# Mutating a minibinder against a Telluria thioredoxin domain

A tryptophan just ahead of the CGPC motif is the landmark of this site on the target, a thioredoxin domain-containing protein from the Telluria group. All structures here are computed, and each effect reflects how a prediction rates the interface, with nothing measured.

Target sequence: MHTRISTRAAALLAGALLSAGAAAKDALLRPWPAGRPTPPLQLTTLDGQPWDLAALRGKVVVVNFWAAWCGPCVEELPVLGALAGRDGVAVVGVNYKEPLDSIERFAAAHPLAYPVLRDRTGDAFKRWSPGVMPATIVVDRGGRARWRTVGEIPPDDTRLRGAIDALLAEPQTHQEHNQN

Starting binder: GLLRVAETDDYIIFYDPEEDKFYYREKGAAEVYEAPAKLHDGFYYIRFQNMVFVLPEEEVERAVAQ

Modelled complex:
């Protein structure tokens, strides 16, 4: 509920209330831009296996772009790990341009509960996030990008989790036309 | 002045060639803030809020040359 008051008093009261409350505890979640197609995501896992987003139809897919040198990327790992444990949800980490041995050293120190893909050129990052890291995109069960974060996901986030819950509750997506 | 060197959905990134400093402004807002940056291996890593913007050095060089 937004309260609007006179310019002088409202600015002080609204600023204090808004700053102290909701924004610090939830992800800055934005819809995927209207009319922007979902880019393909076809990359290789750390152990060399092909991975394709299209093979994950039926699941809500959380695509996370990160690098080991990116402090905010590291800070959100527990949130991503918790999401990876949820039924109907797949999490995938897309590593920005780091050498394999660097990723492996990081993973040994910070075990990841989900597959890691190699974006050796940074081209996937450029298509999915125009230059901002960390970037997390939520893809619905029909393979459509629906939500994107702006920056780090806080540990007590409810907005991203709520968006994922809503997508899991939606009726069957693009596969519906092909099955009957 | 500040040169516009990059744009995301929510922010505009500026560069000051005289001071070798980066700044950002949220779209729709008036306020411009300094963003600490580090140049490494041909890329600027520009930190603001709880995120990092990755900007190729050649994009900054191109903007300065204009």
């Amino acid at each position: 509920m937004h309260t609007r008051i006179s310019t002088r008093a409202a600015a002080l009261l609204a600023g204090a209330l808004l700053s102290a409350g909701a924004a610090a505890k939830d992800a800055l979640l934005r819809p995927w831009p209207a009319g922007r197609p979902t880019p393909p995501l076809q990359l290789t896992t750390l152990d060399g296996q092909p991975w394709d987003l299209a093979a994950l139809r039926g699941k809500v897919v959380v695509v996370n772009f990160w690098a080991a040198w990116c402090g905010p990327c590291v800070e959100e790992l527990p949130v991503l790990g918790a999401l990876a444990g949820r039924d109907g949800v797949a999490v995938v980490g897309v590593n920005y341009k780091e050498p394999l041995d660097s990723i492996e050293r990081f993973a040994a120190a910070h075990p990841l509960a989900y597959p890691v893909l190699r974006d050796r050129t940074g081209d996937a990052f450029k298509r999915w996030s125009p230059g901002v890291m960390p970037a997390t995109i939520v893809v619905d069960r029909g393979g459509r990008a629906r939500w994107r974060t702006v920056g780090e996901i806080p540990p007590d986030d409810t907005r991203l989790r709520g968006a994922i819950d809503a997508l899991l509750a939606e009726p069957q997506t693009h596969q519906e036309h092909n099955q009957n | 002045g500040l040169l516009r060197v990059a744009e995301t959905d929510d922010y505009i990134i500026f560069y000051d060639p005289e001071e070798d400093k980066f700044y950002y402004r949220e779209k729709g807002a008036a306020e411009v803030y300094e963003a600490p940056a580090k140049l490494h291996d041909g890329f600027y890593y520009i930190r603001f809020q709880n995120m990092v913007f990755v900007l190729p050095e050649e994009e900054v060089e191109r903007a300065v040359a204009q």

The binder lays its sixth strand along the target, with V52 and V54 making backbone hydrogen bonds to target M133 and G131. Binder Y45 and V52 rest against the tryptophan, W69, while an acidic binder loop pairs with target R30 and R148. This design is the first running best, and all mutations are in the binder.

## Trial 1: D10I

Binder D10, in the acidic loop, forms a salt bridge with target R30. With isoleucine there, predicted binding is essentially unchanged, and D10 stays. The pose shifts and I10 lies against R30, so nonpolar contact may make up for the lost charge pair.

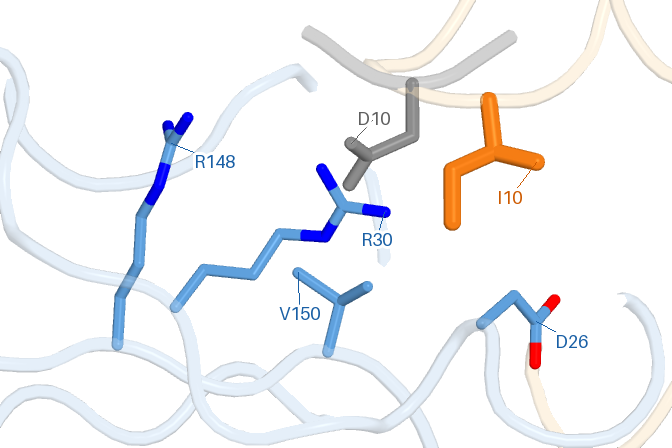
D10I, with the old side chain in gray, the new one in orange, and target D26, R30, R148 and V150 in blue. Only one of the repeated predictions is pictured each time, with dashes for its possible hydrogen bonds; the discussion ignores those that don't recur across predictions.

## Trial 2: Y45R

Y45, on the binder's fifth strand, leans on target W69. Arginine scores far above tyrosine, and this variant becomes the running best. R45 still contacts W69, and salt bridges appear elsewhere, from binder D9 to target R36 and from binder E26 to target R30. A flexible chain with a polar tip may fit the indole better than a rigid ring does, possibly helped by a cation-pi interaction.

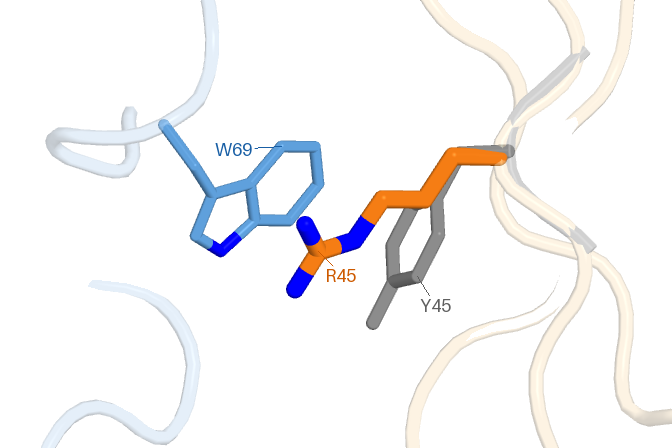
Y45R beside target W69.

## Trial 3: R45F

Phenylalanine replaces the arginine lying against target W69. Predicted binding is sharply reduced, so R45 stays. F45 also touches W69, but binder D10 and E26 lose their salt bridges to target R148 and R30, and binder M51 leaves target G151. Both aromatics fare poorly, which suggests that tyrosine's drawback is its ring more than its hydroxyl.

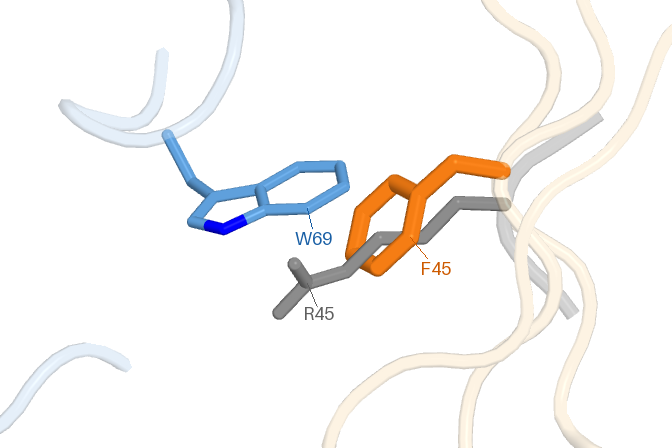
R45F beside target W69.

## Trial 4: R45L

The same arginine on target W69 now becomes leucine, which is nonpolar but has no ring. The variant scores below the running best and is dropped. L45 keeps the tryptophan contact, while binder H40 and R47 gain contacts with target W69 and P72, respectively. Hydrophobic contact alone apparently cannot replace arginine's reach or polar end.

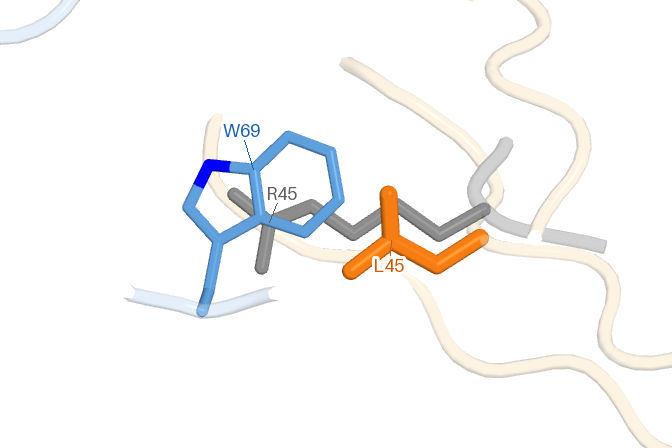
R45L beside target W69.

## Trial 5: V52T

In the running best, V52 nestles against target W69 and P72 and bonds to the backbone of target M133. Threonine, similar in shape, is predicted to be deleterious and is not kept. T52 retains the backbone bond and W69 but loses P72. The pose shifts too, and the acidic loop gives up contacts with target R36 and R148 while gaining others with R30. A hydroxyl probably suits this nonpolar spot less well than a methyl.

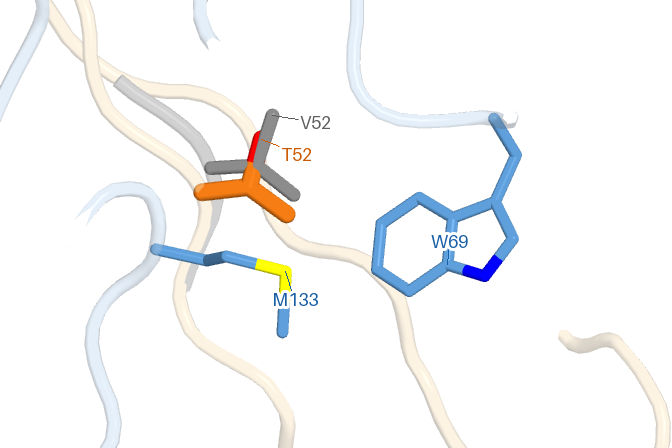
V52T with target W69 and M133, the old binder overlaid on the new pose.

## Trial 6: V52E

Glutamate takes the place of the valine touching target W69 and P72. The mutation is predicted to diminish binding, so V52 remains. Again the backbone bond and W69 contact survive while P72 is lost, as is the bridge from binder E26 to target R30. Binder F43 gains contacts with target W69 and Y96, and binder R45 bonds to the W69 backbone, but these do not appear to compensate. Both substitutions point to a need for nonpolar packing against the proline.

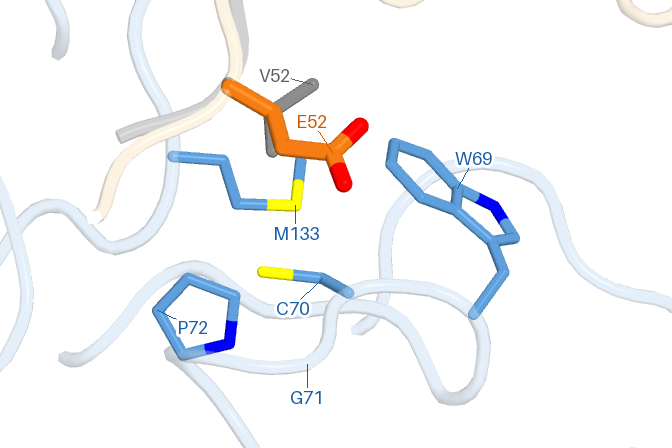
V52E among target W69, C70, G71, P72 and M133.

## Trial 7: F53L

F53, on the sixth strand, sits over target G131 and V132. Leucine improves predicted binding and is carried forward. It touches the same residues, but in a shifted pose. Binder N50 gains target G151 and binder D9 pairs with target R30, while the acidic loop loses its bridge to target R36 and some contact with R148. The smaller side chain may let the strand settle more comfortably against the target loop.

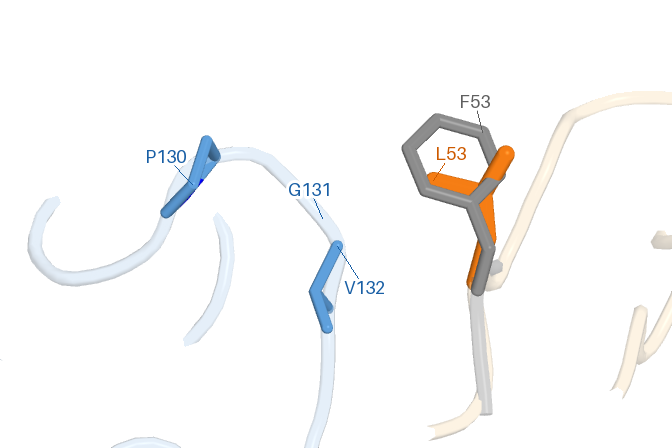
F53L with target P130, G131 and V132, the old binder overlaid on the new pose.

## Trial 8: D9E

Binder D9 now rests on target R30 and forms salt bridges with it and target R148. Lengthening it to glutamate is predicted to be neutral, and D9 stays. E9 makes the same contacts, probably because the flexible arginines can accommodate either acid.

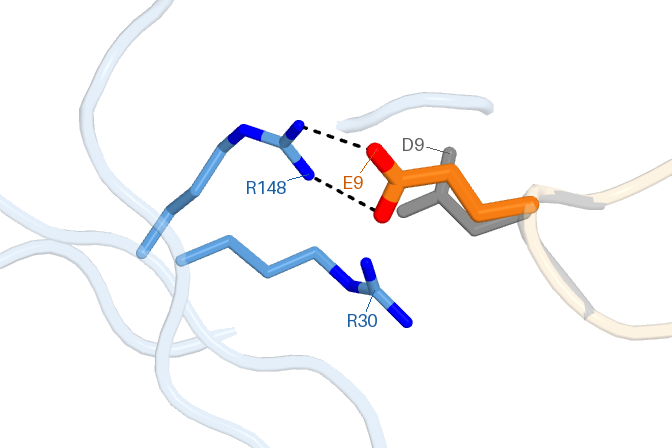
D9E with target R30 and R148, the old binder overlaid on the new pose.

## Trial 9: F43Y

F43, on the fifth strand, only grazes target Y96 and K97. Tyrosine scores about level with it and is not adopted. Y43 is similarly distant from both residues, so the added hydroxyl seems to find no useful partner.

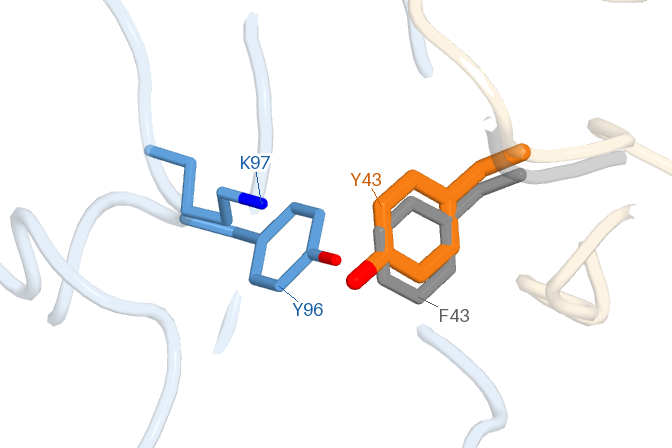
F43Y near target Y96 and K97.

## Trial 10: V32M

Binder V32 lies in a loop with no lasting contact to the target. Methionine leaves predicted binding about the same, and the running best stands. M32 finds no consistent partner either, which likely explains the result.

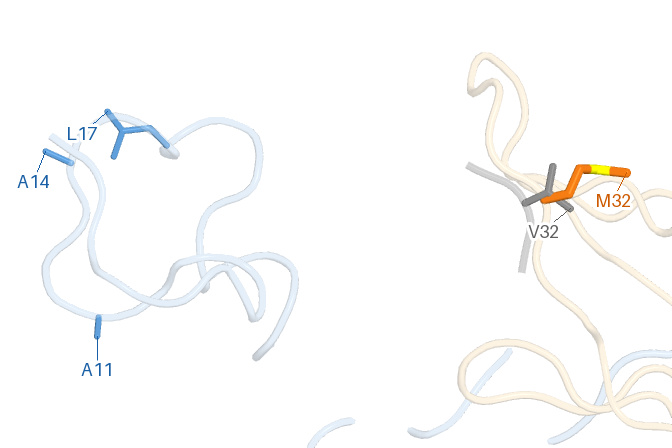
V32M, shown with target A11, A14 and L17.

## Trial 11: F43E+F48I

Two phenylalanines on the fifth strand change together: F43, at the fringe of target Y96 and K97, and F48, which has no regular target contact. The pair is predicted to boost binding and gives the new running best. E43 hydrogen bonds to Y96 and forms a salt bridge with K97, I48 stays off the interface, and binder M51 gains contact with target V150. A carboxylate complements a hydroxyl and an amine well, making E43 the more obvious explanation, but neither mutation is tested alone.

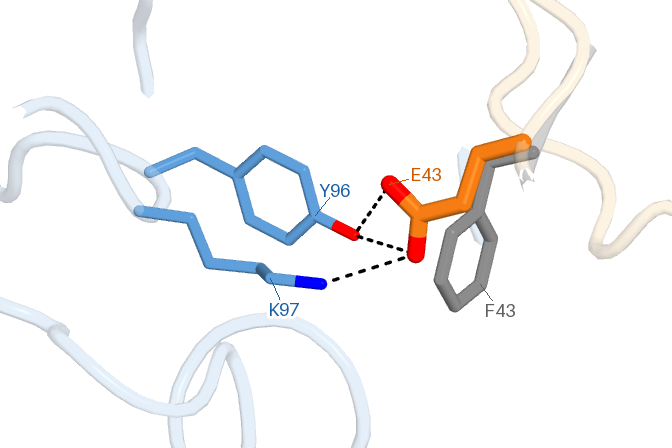
F43E near target Y96 and K97.

## Trial 12: M51Q

M51, on the sixth strand, presses against target V132 and V150. Swapping it for glutamine is predicted to be neutral, so methionine stays. Q51 merely brushes those residues and nearby target P72, M133, P134 and G151. Close packing by this side chain may therefore contribute little.

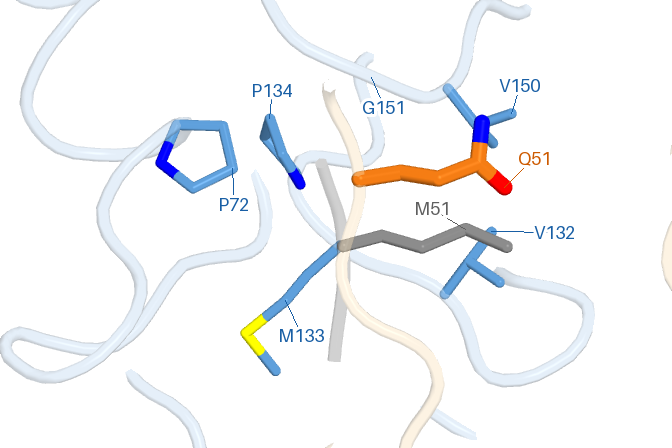
M51Q among target P72, V132, M133, P134, V150 and G151.

## Trial 13: D10F+M51V

This trial alters both D10, the partner of target R30, and M51, which contacts target V132 and V150. Predicted binding is reduced, and neither mutation is kept. F10 only skims target L28 and R30, while V51 holds V132 but no longer reaches V150. The cost could come from losing the salt bridge without gaining firm packing, from the shorter side chain at 51, or from both.

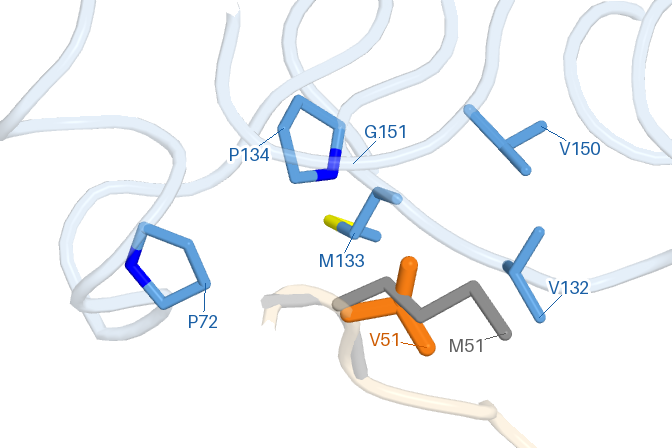
M51V among target P72, V132, M133, P134, V150 and G151.

## Trial 14: R47M

R47, on the fifth strand, lies against target P72. The methionine variant scores on a par with the running best, which keeps R47. M47 covers the same proline, suggesting that this contact depends on the nonpolar stretch of the side chain more than on charge.

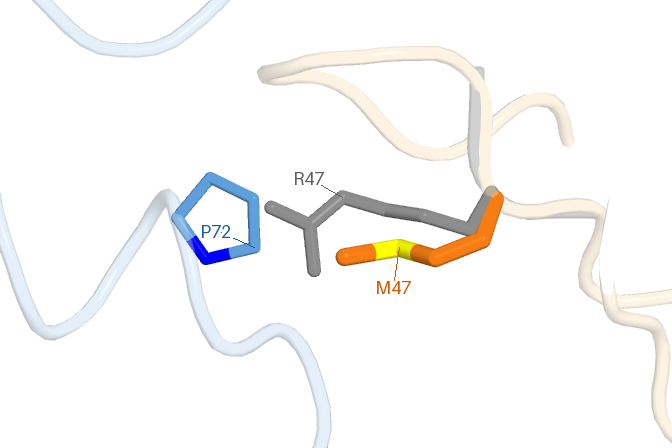
R47M beside target P72.

## Trial 15: R45Q+Q49E

Glutamine replaces R45 on target W69, and glutamate replaces Q49, a binder loop residue without a stable target contact. Predicted binding is effectively unchanged, and the pair is set aside. Q45 still lies on W69, and E49 remains unengaged. Unless the two effects cancel, position 45 may not need a positive charge as long as its side chain is flexible and polar at the tip.

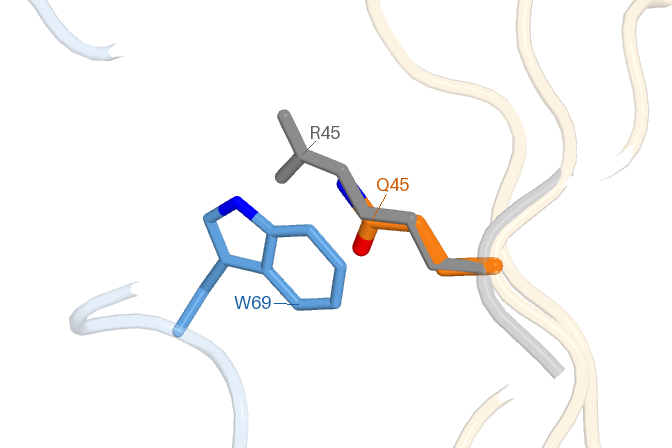
R45Q beside target W69.

## Trial 16: M51F

Phenylalanine replaces the methionine contacting target V132 and V150. The mutation is predicted to be neutral and is not carried forward. F51 keeps only V132, so the V150 contact looks dispensable, at least with a side chain this large.

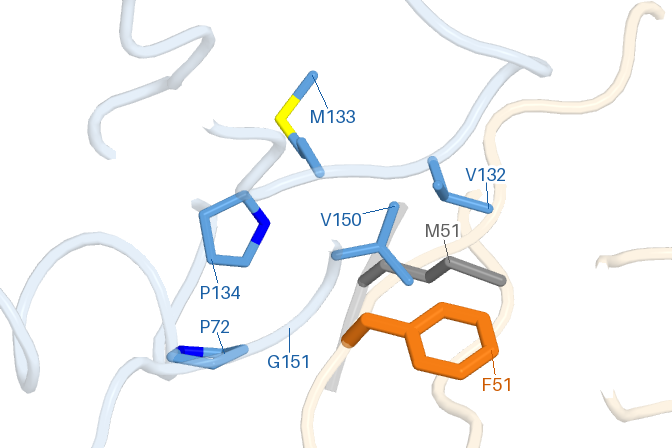
M51F among target P72, V132, M133, P134, V150 and G151.

## Y45R+F53L+F43E+F48I

The overall best is the design from trial 11. It scores far above the start, and its interface is predicted with confidence.

Final binder: GLLRVAETDDYIIFYDPEEDKFYYREKGAAEVYEAPAKLHDGEYRIRIQNMVLVLPEEEVERAVAQ

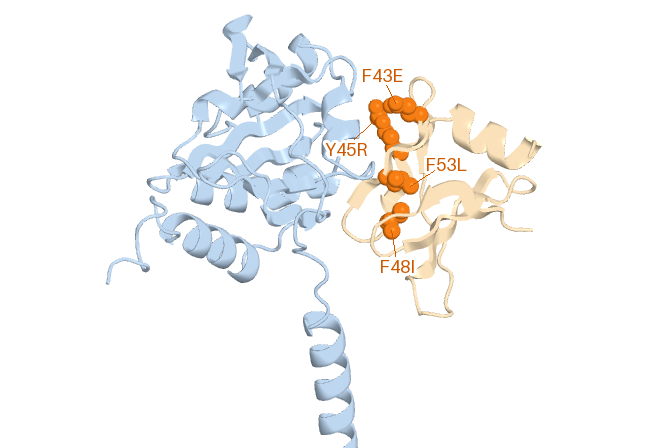
The final complex, with the target in pale blue, the binder in pale orange, and side chains that differ from the start as orange spheres.

## What this target wants from a binder

The predictions favor an interface built on backbone hydrogen bonds, from binder N50, V52 and V54 to target E152, M133 and G131. Along this stretch they prefer nonpolar valine at 52, against target W69 and P72, and leucine over phenylalanine at 53. Binder V54 contacts target Y96 and F125 but is never varied.

On the neighboring strand, position 45 has the largest predicted effect and favors a flexible, polar-tipped side chain on target W69: arginine, or perhaps glutamine. Glutamate at 43 complements target Y96 and K97, though its predicted benefit is seen only together with F48I. Acids at 9 and 10 meet target R30 and R148, with room for glutamate at 9 or isoleucine at 10. Position 47 also accepts methionine, and 51 accepts glutamine or phenylalanine.

The predictions argue against tyrosine, phenylalanine or leucine at 45, polar or charged replacements at 52, and the combination D10F+M51V.